Antibody variants against an Azospirillum nucleotidyltransferase domain-containing protein

The target, a nucleotidyltransferase domain-containing protein from Azospirillum (residues unprefixed): MMNEVRLRALDTVKRTVFDRLAGHPARVYLFGSRARGDAGQRSGIDVAIEPPEPRQPGLIALIDEDLEESTVPYFVDVVDLSTAGSKLRDAVKRESVEWHPPKAPEDPRPVSRA

The starting antibody Fv (heavy chain H:, light chain L:, each numbered sequentially): VH: QVQLQESGPGLVKPSETLSLTCTVSGFSISESLWHWVRQAPGKGLEWLGVIFGEEFTYYNTPFTSRLTISVDTSKNQFSLKLSSVTAADTAVYYCARGSRTRIEHWGQGTLVTVSS VL: EIVLTQSPDFQSVTPKEKVTITCRASQSIGKSLHWYQQKPDQSPKLLIKHASKLVSGIPSRFSGSGSGTDFTLTINSLEAEDAATYYCQQSYTELLTFGQGTKLEIK

Co-folded model of the target and the binder:
């Protein structure tokens, strides 16, 4: 029953984050209770980002704003791993799931021009 | 252009259940967060809770034992039930559309009076 | 529990004056603060989001500033239609809360 809401929310968060990061080689991780699999029905979503090099000022803040403009009903905590303390970095190493950009919409392969 | 309209009884007796419905037009109810906010006469705004989808709800702390917010997708409506009301529950009740963080589109409000 | 305290509770003001309303949070809330206007017998209307971002369609005489615990709504060159009650609202937690309101009346 809550499974559909959870899946839609996670998908929306992933797409929102990667849309902002498009063209930048950042790494993104789901961590915390949802990565461990012990999230309650109303648990927040914890996202860690290793931002791209060269650093873009304000990028993490823009991601946070994009998420606040979205329809995600959960609290989303976005953390910047580049400034995180060792305790948080260790927690992400132990229990995170790395996210990858969603695939582009299916398109036909170009026909070889022969 | 979202339109929201509250409906329900304007008078409720103490100890009974206050029940209101918000009819939404111009937007699918399944695609947004829907809030209830109230305002006692001459007082400030008080957030009651939010619903997303059919089962995601979050209620303000004083109301967790008395408040139910629900959705009827087939009618594009969402509803408020507040049990065991007292005179302190007399207020204008607003339904609204927003995000998790702020409320952007408000209904006109409906006054509910709790009185014998 | 995050409490928002507005100041003043009430102010009688002259048209064309600059008006400042403050909101103080009981703890740091970053920029997770929003401002609403409620004219008499009307529903509230969102004016400012994220402390300082003016909502589309709101006149430029309105502005917001602040972060952390201290926030300000400013009305530059007040107009008669600005007579209303103004509320701040925080979204730093899942529990949305409003300040108690500041009522502006025009002399």
């Amino acid at each position: 029953m809550m499974n559909e809401v959870r899946l839609r929310a996670l998908d929306t968060v992933k797409r929102t984050v990667f849309d902002r990061l498009a063209g930048h080689p950042a790494r993104v991780y789901l961590f915390g209770s949802r990565a461990r699999g012990d999230a309650g029905q109303r648990s927040g979503i914890d996202v860690a980002i290793e931002p791209p090099e060269p650093r873009q000022p304000g990028l993490i803040a823009l991601i946070d704003e994009d998420l606040e403009e979205s329809t995600v009903p959960y609290f989303v905590d976005v953390v910047d791993l580049s400034t995180a303390g060792s305790k948080l970095r260790d927690a992400v190493k132990r229990e995170s799931v790395e996210w990858h950009p969603p695939k582009a919409p299916e398109d036909p392969r170009p026909v070889s021009r022969a | 252009q979202v339109q929201l309209q509250e409906s329900g009884p304007g008078l409720v007796k103490p100890s009974e259940t206050l029940s209101l419905t918000c009819t939404v037009s111009g937007f699918s109810i399944s695609e947004s967060l829907w809030h209830w906010v109230r305002q006692a006469p001459g007082k400030g705004l008080e957030w009651l809770g939010v619903i997303f989808g059919e089962e995601f709800t979050y209620y303000n702390t004083p109301f967790t034992s008395r408040l139910t917010i629900s959705v009827d997708t087939s009618k594009n409506q969402f509803s408020l039930k507040l049990s065991s009301v007292t005179a302190a529950d007399t207020a204008v009740y607003y339904c609204a559309r927003g995000s998790r963080t702020r409320i952007e589109h408000w209904g006109q409000g409906t006054l509910v009076t709790v009185s014998s | 529990e995050i409490v928002l305290t507005q100041s003043p509770d009430f102010q009688s003001v002259t048209p064309k004056e600059k008006v400042t309303i403050t909101c103080r949070a009981s703890q740091s809330i970053g920029k997770s603060l929003h401002w609403y206007q409620q004219k008499p017998d009307q529903s509230p209307k969102l004016l400012i989001k994220h402390a300082s971002k003016l909502v589309s369609g709101i006149p430029s005489r309105f502005s917001g500033s602040g972060s952390g615990t201290d926030f300000t709504l400013t009305i530059n060159s007040l107009e008669a239609e600005d007579a209303a009650t103004y509320y701040c609202q925080q979204s730093y937690t899942e529990l949305l809360t409003f300040g108690q309101g500041t009522k502006l009346e025009i002399k």

All structures and binding effects described here are computed predictions, not experimental findings.

1. Basically, pairing L:S32K in CDR-L1 with L:S91G in CDR-L3 pushes predicted binding upward. L:S32 only grazes E68, whereas the lysine lies against it and forms salt bridges with D64 and E68 on an acidic target helix. L:G91 brushes F75, where the serine had no stable contact. CDR-H3 also adjusts: H:S99 and H:R100 gain hydrogen bonds to the backbones of E68 and P73, respectively, and H:T101 meets F75, while H:R100 leaves Y74 and H:R102 loses its bond to the E68 backbone. Charge pairing is a plausible cause, though neither swap is tested alone. Both enter the baseline.

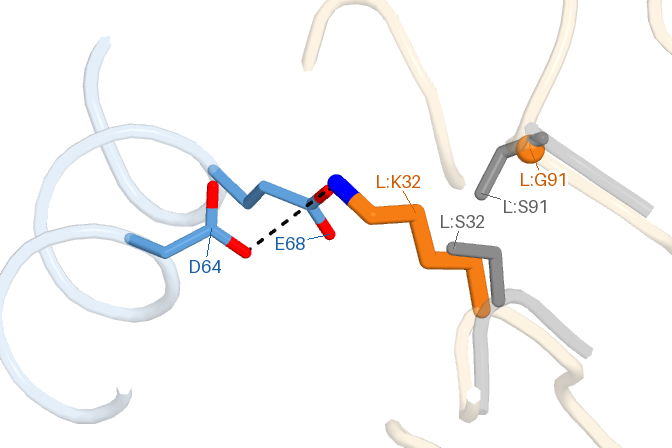
L:S32K and L:S91G near D64 and E68, with old side chains gray, new ones orange and target residues blue. Dashes in these pictures mark polar contacts in a single prediction; the text goes by what most predictions agree on, which may be fewer bonds.

2. For the H:S32A variant, the predicted verdict is an equivalent binder. This CDR-H1 residue skims T71 as either serine or alanine, suggesting that its hydroxyl contributes little. L:H50 and L:K53 pick up packing against E65 without evident benefit, and the baseline keeps its serine.

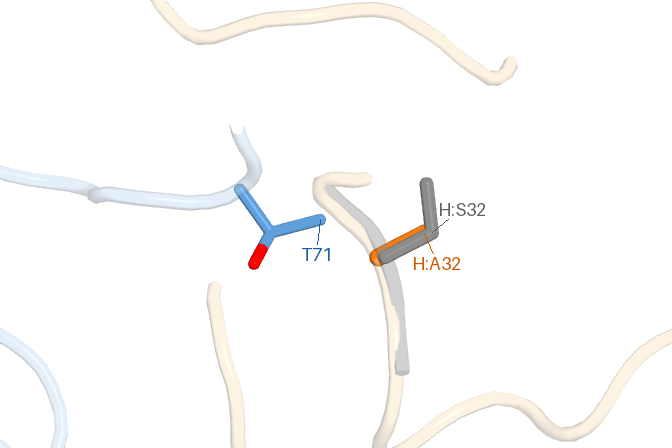
H:S32A beside target residue T71.

3. The binder is altered by L:G91N and L:E94S, both in CDR-L3, and its modelled grip loosens. L:E94 rests against F75, but the shorter serine hardly reaches it, and position L:91 trades a faint contact with F75 for one with E68. H:T101 also loses F75, and the H:R100 hydrogen bond moves from the backbone of P73 to that of Y74. Poorer coverage of the F75 ring may explain the decline. The pair is dropped.

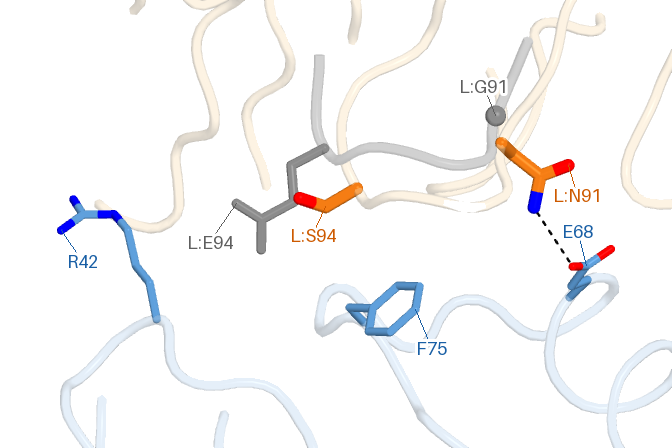
L:G91N and L:E94S with target residues R42, E68 and F75.

4. In terms of predicted binding, H:S99G is neither a gain nor a loss relative to the baseline. Removing this CDR-H3 side chain gives up the hydrogen bond to the E68 backbone and leaves a glancing contact with S70, while L:H50 gains packing on E65. That hydrogen bond therefore seems dispensable. The baseline stands.

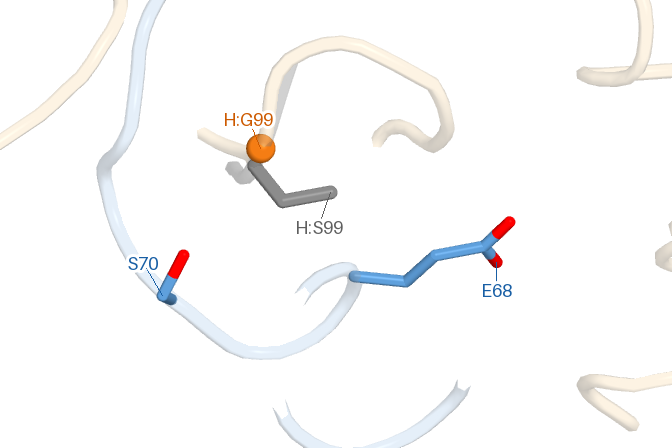
H:S99G near target residues E68 and S70.

5. Basically, L:Y92N leaves computed binding where it is. Tyrosine and asparagine both sit at the fringe of F75, so the aromatic ring at this CDR-L3 position appears to do little. Elsewhere, H:R100 shifts its packing from F75 to Y74, H:T57 gains a hydrogen bond to R42, and L:K32 loses its E68 salt bridge but settles against D64. These changes may offset one another, and the swap is not kept.

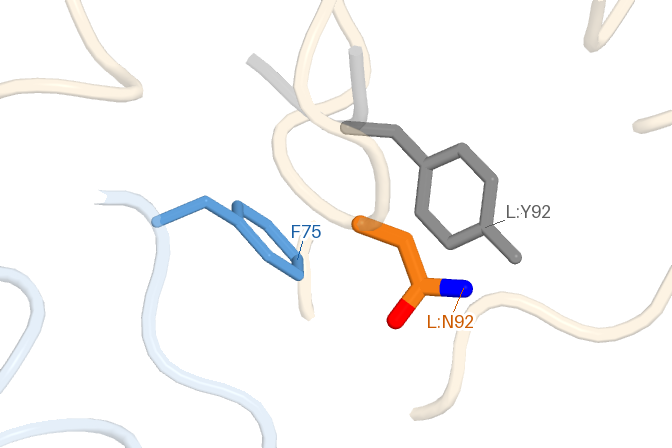
L:Y92N beside target residue F75.

6. For the L:K53D variant, the predicted verdict is an impaired binder. The CDR-L2 lysine forms a salt bridge with E65, and aspartate replaces it with a negative charge close to that same carboxylate. Nearby, L:H50 switches its hydrogen bond from E69 to E68 and stops packing against E68. Turning attraction into repulsion beside the acidic helix is the likely cost. The lysine stays.

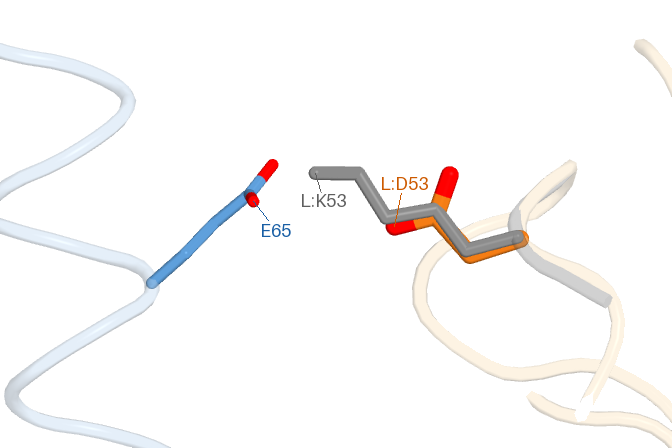
L:K53D beside target residue E65.

7. The binder is altered by H:L33N in CDR-H1, and its predicted grip loosens sharply. The leucine lies against T71 and P73 in the target loop following the acidic helix. The variant cannot be placed reliably on the target, so its contacts are unknown. A reasonable inference is that a polar amide substitutes poorly for a hydrophobic side chain against the proline ring. The baseline retains leucine.

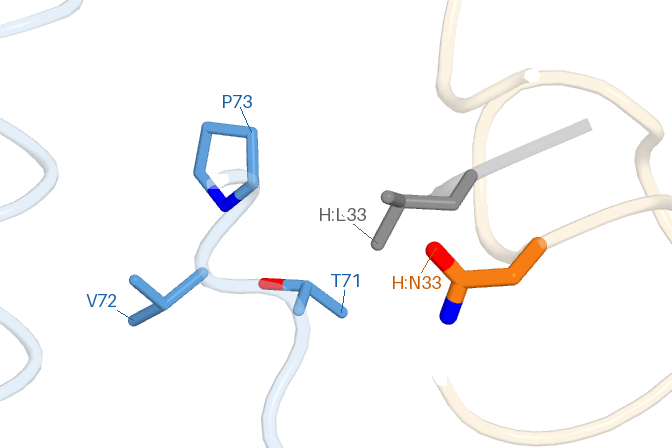
H:L33N with target residues T71, V72 and P73.

8. In terms of modelled binding, H:R100M is a step backward from the baseline. The CDR-H3 arginine packs against P73 and F75 and also donates a hydrogen bond to the P73 backbone. Methionine preserves the packing, but its side chain has no donor. This suggests that the polar, charged tip of arginine matters alongside its long stem. The swap is discarded.

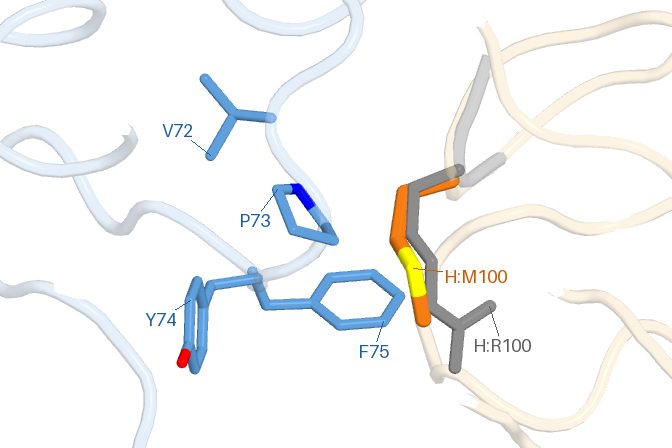
H:R100M with target residues V72, P73, Y74 and F75.

9. Basically, combining H:T57Y in CDR-H2 with L:T93W in CDR-L3 pushes predicted binding downward. The tyrosine keeps the backbone hydrogen bond to R42 and adds packing against it, while the tryptophan, like the threonine before it, only grazes F75. H:E55 gains a backbone hydrogen bond to Q41, and L:H50 meets E65. These added contacts do not explain the decline, and neither swap is carried forward.

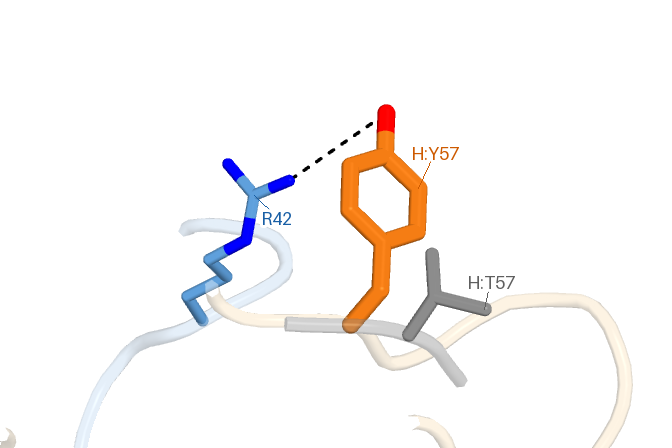
H:T57Y beside target residue R42.

10. For the variant with H:S30K and L:Y92F, the computed verdict is an equivalent binder. In CDR-H1, the serine's marginal contact with R8 gives way to a lysine with no lasting partner. In CDR-L3, phenylalanine skims F75 just as tyrosine does, which fits the tolerance for asparagine in step 5. Both positions look peripheral, and the baseline is unchanged.

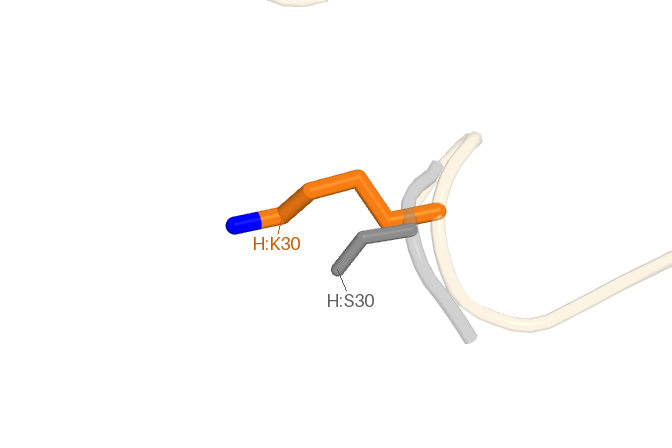
H:S30K, with no target residue near enough to draw.

11. The binder is altered by H:E55L in CDR-H2 and H:R102D in CDR-H3, and its expected grip weakens greatly. The leucine settles on M1, where the glutamate only brushes M1, M2 and V5. The aspartate forfeits the arginine's salt bridge with E69 and finds no stable contact. H:R100 also moves its hydrogen bond from P73 to Y74, H:T101 loses F75, and H:E104 no longer sits near the like-charged E69. The lost salt bridge is the leading suspect, though the swaps are not separated. Both are dropped.

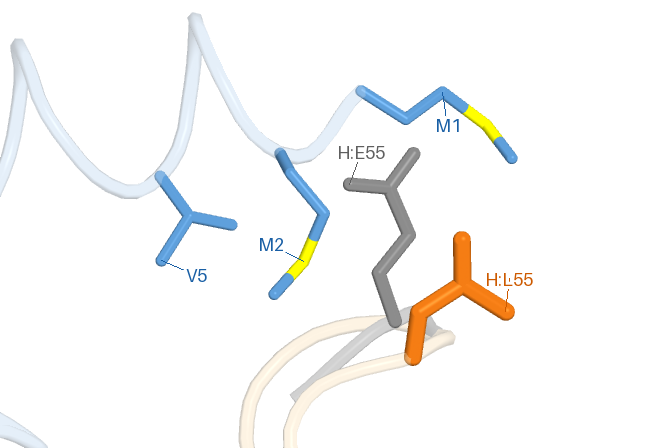
H:E55L with target residues M1, M2 and V5.

12. In terms of predicted binding, H:S99T with H:I103P is an improvement over the baseline. Within CDR-H3, threonine exchanges the serine's hydrogen bond to the E68 backbone for packing against E69, and outside it L:H50 gains contact with E65. Position H:103 has no steady target partner as either residue. The added methyl group may fit well against E69, or proline may restrain the loop in a useful shape, but the credit cannot be divided. Both swaps join the baseline.

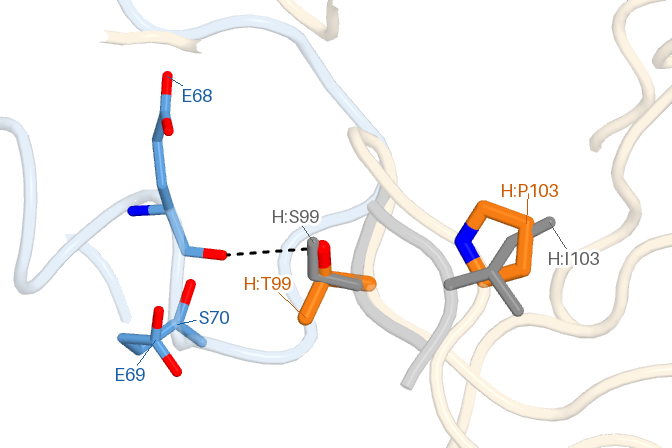
H:S99T and H:I103P with target residues E68, E69 and S70.

13. Basically, H:E31Q together with L:K49H pushes modelled binding downward. The CDR-H1 position touches T71 lightly either way. The framework residue L:K49, however, forms a salt bridge with E69, whereas the shorter, mostly neutral histidine scarcely reaches E65 and E69. Its neighbour L:H50 loses both its E65 packing and its E69 hydrogen bond, while H:E55 gains packing on M1. A weaker hold on the acidic helix is the likelier explanation, and the pair is set aside.

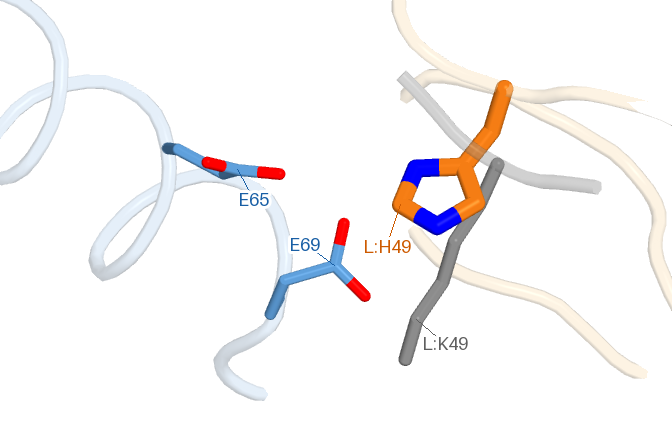
L:K49H near target residues E65 and E69.

14. For the variant with H:R102Y and L:E94V, the predicted verdict is a severely impaired binder. Tyrosine still reaches E69, but with a neutral hydrogen bond in place of a salt bridge, and valine preserves the packing against F75. H:E31 gains a salt bridge with R8, H:F56 meets M2, and H:E104 is no longer close to E69, yet none of this compensates. As in step 11, the positive charge at H:102 seems important, although a second swap again clouds the inference. Neither is kept.

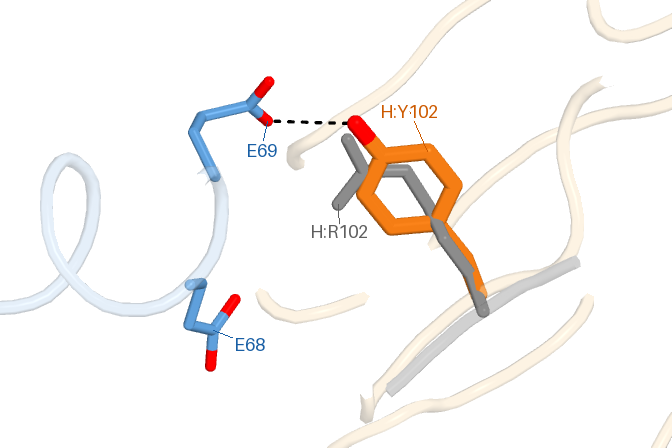
H:R102Y near target residues E68 and E69.

15. The binder is altered by H:Y58F and L:T93V, and its computed grip stays about as it was. Without its hydroxyl, the CDR-H2 ring no longer rests on R42, while valine in CDR-L3 keeps the threonine's faint contact with F75. Unless the swaps cancel, this particular contact with R42 seems to be worth little. The baseline remains in place.

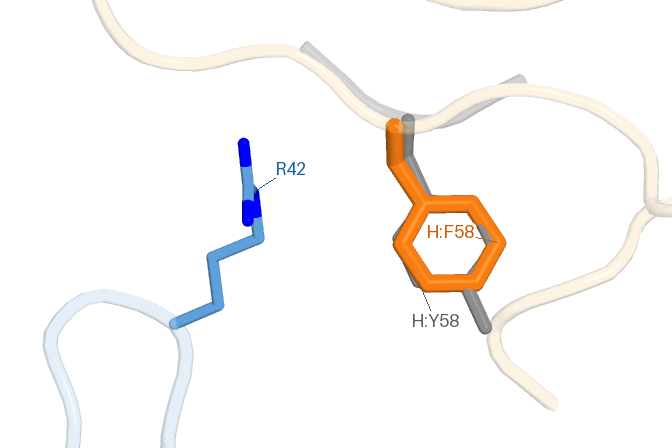
H:Y58F beside target residue R42.

16. In terms of predicted binding, L:L95D is an improvement over the baseline. Neither leucine nor aspartate makes a persistent target contact from this CDR-L3 position, so the contacts do not explain the gain. An effect on loop shape or longer-range electrostatics is possible but speculative. The swap enters the baseline.

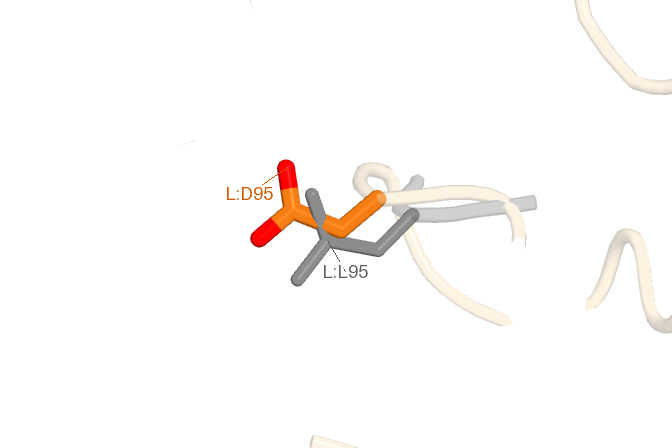
L:L95D, with no target residue near enough to draw.

17. Basically, H:F56L in CDR-H2 with H:R100W in CDR-H3 pushes predicted binding steeply downward. Leucine still lies against P73 and Y74, though with less surface to offer than phenylalanine. Tryptophan covers P73, Y74 and F75 but lacks the arginine's hydrogen bond to the P73 backbone, and H:T101 gains a hydrogen bond to E68. Losing the arginine's tip probably hurts, as in step 8, and losing the H:F56 ring may add to the cost. The pair is rejected.

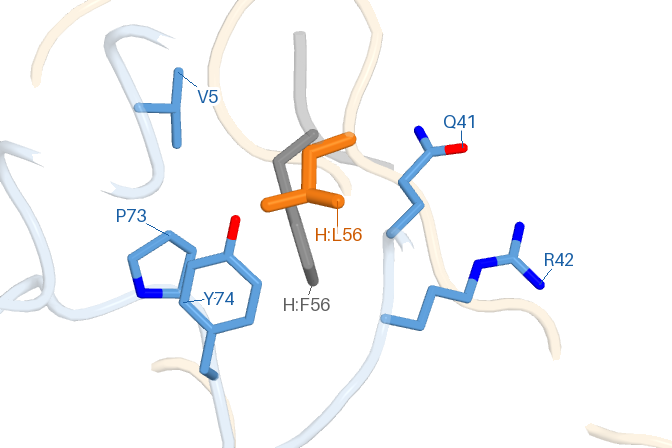
H:F56L with target residues V5, Q41, R42, P73 and Y74.

The best design overall is the baseline from step 16, which carries L:S32K, L:S91G, H:S99T, H:I103P and L:L95D. It is predicted to bind far better than the start, and its interface is modelled with confidence.

Its sequence: VH: QVQLQESGPGLVKPSETLSLTCTVSGFSISESLWHWVRQAPGKGLEWLGVIFGEEFTYYNTPFTSRLTISVDTSKNQFSLKLSSVTAADTAVYYCARGTRTRPEHWGQGTLVTVSS VL: EIVLTQSPDFQSVTPKEKVTITCRASQSIGKKLHWYQQKPDQSPKLLIKHASKLVSGIPSRFSGSGSGTDFTLTINSLEAEDAATYYCQQGYTEDLTFGQGTKLEIK

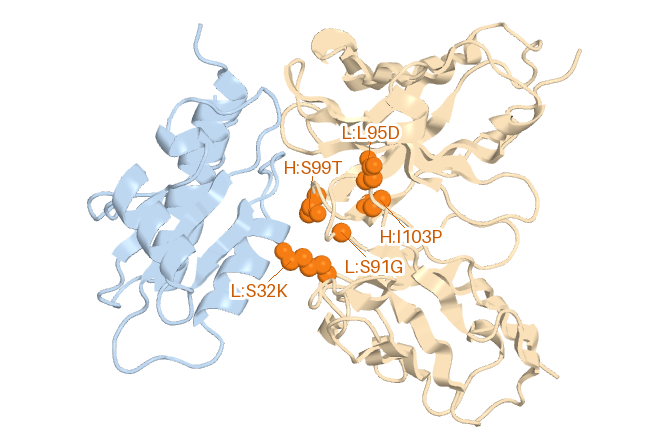
The whole final complex, with the target pale blue, the binder pale orange and side chains that differ from the start as orange spheres.

Against this target, the predictions favor positive charge facing the acidic helix. L:K32 pairs with D64 and E68, L:K49 and H:R102 pair with E69, and L:K53 lies against E65, with L:H50 and H:T99 adding close packing. Acidic or neutral replacements for these lysines and arginine are best avoided. The evidence is cleanest for the charge reversal at L:53, since the other positions change only in paired swaps.

On the adjoining loop from T71 to F75, the predictions favor hydrophobic packing backed by a hydrogen bond to the target backbone. H:L33, H:F52 and H:F56 gather around P73, H:T101 and L:E94 cover F75, and H:R100 touches both while bonding to the P73 backbone. Keeping H:33 nonpolar and H:100 as arginine is favored, because neither asparagine at the former nor packing alone at the latter sustains predicted binding.

The predictions are more permissive at H:30, H:32, H:58 and L:92, at least for the residues tried. They show no benefit from adding bulk at H:57 and L:93 together, and they prefer aspartate to leucine at L:95 even without a direct target contact.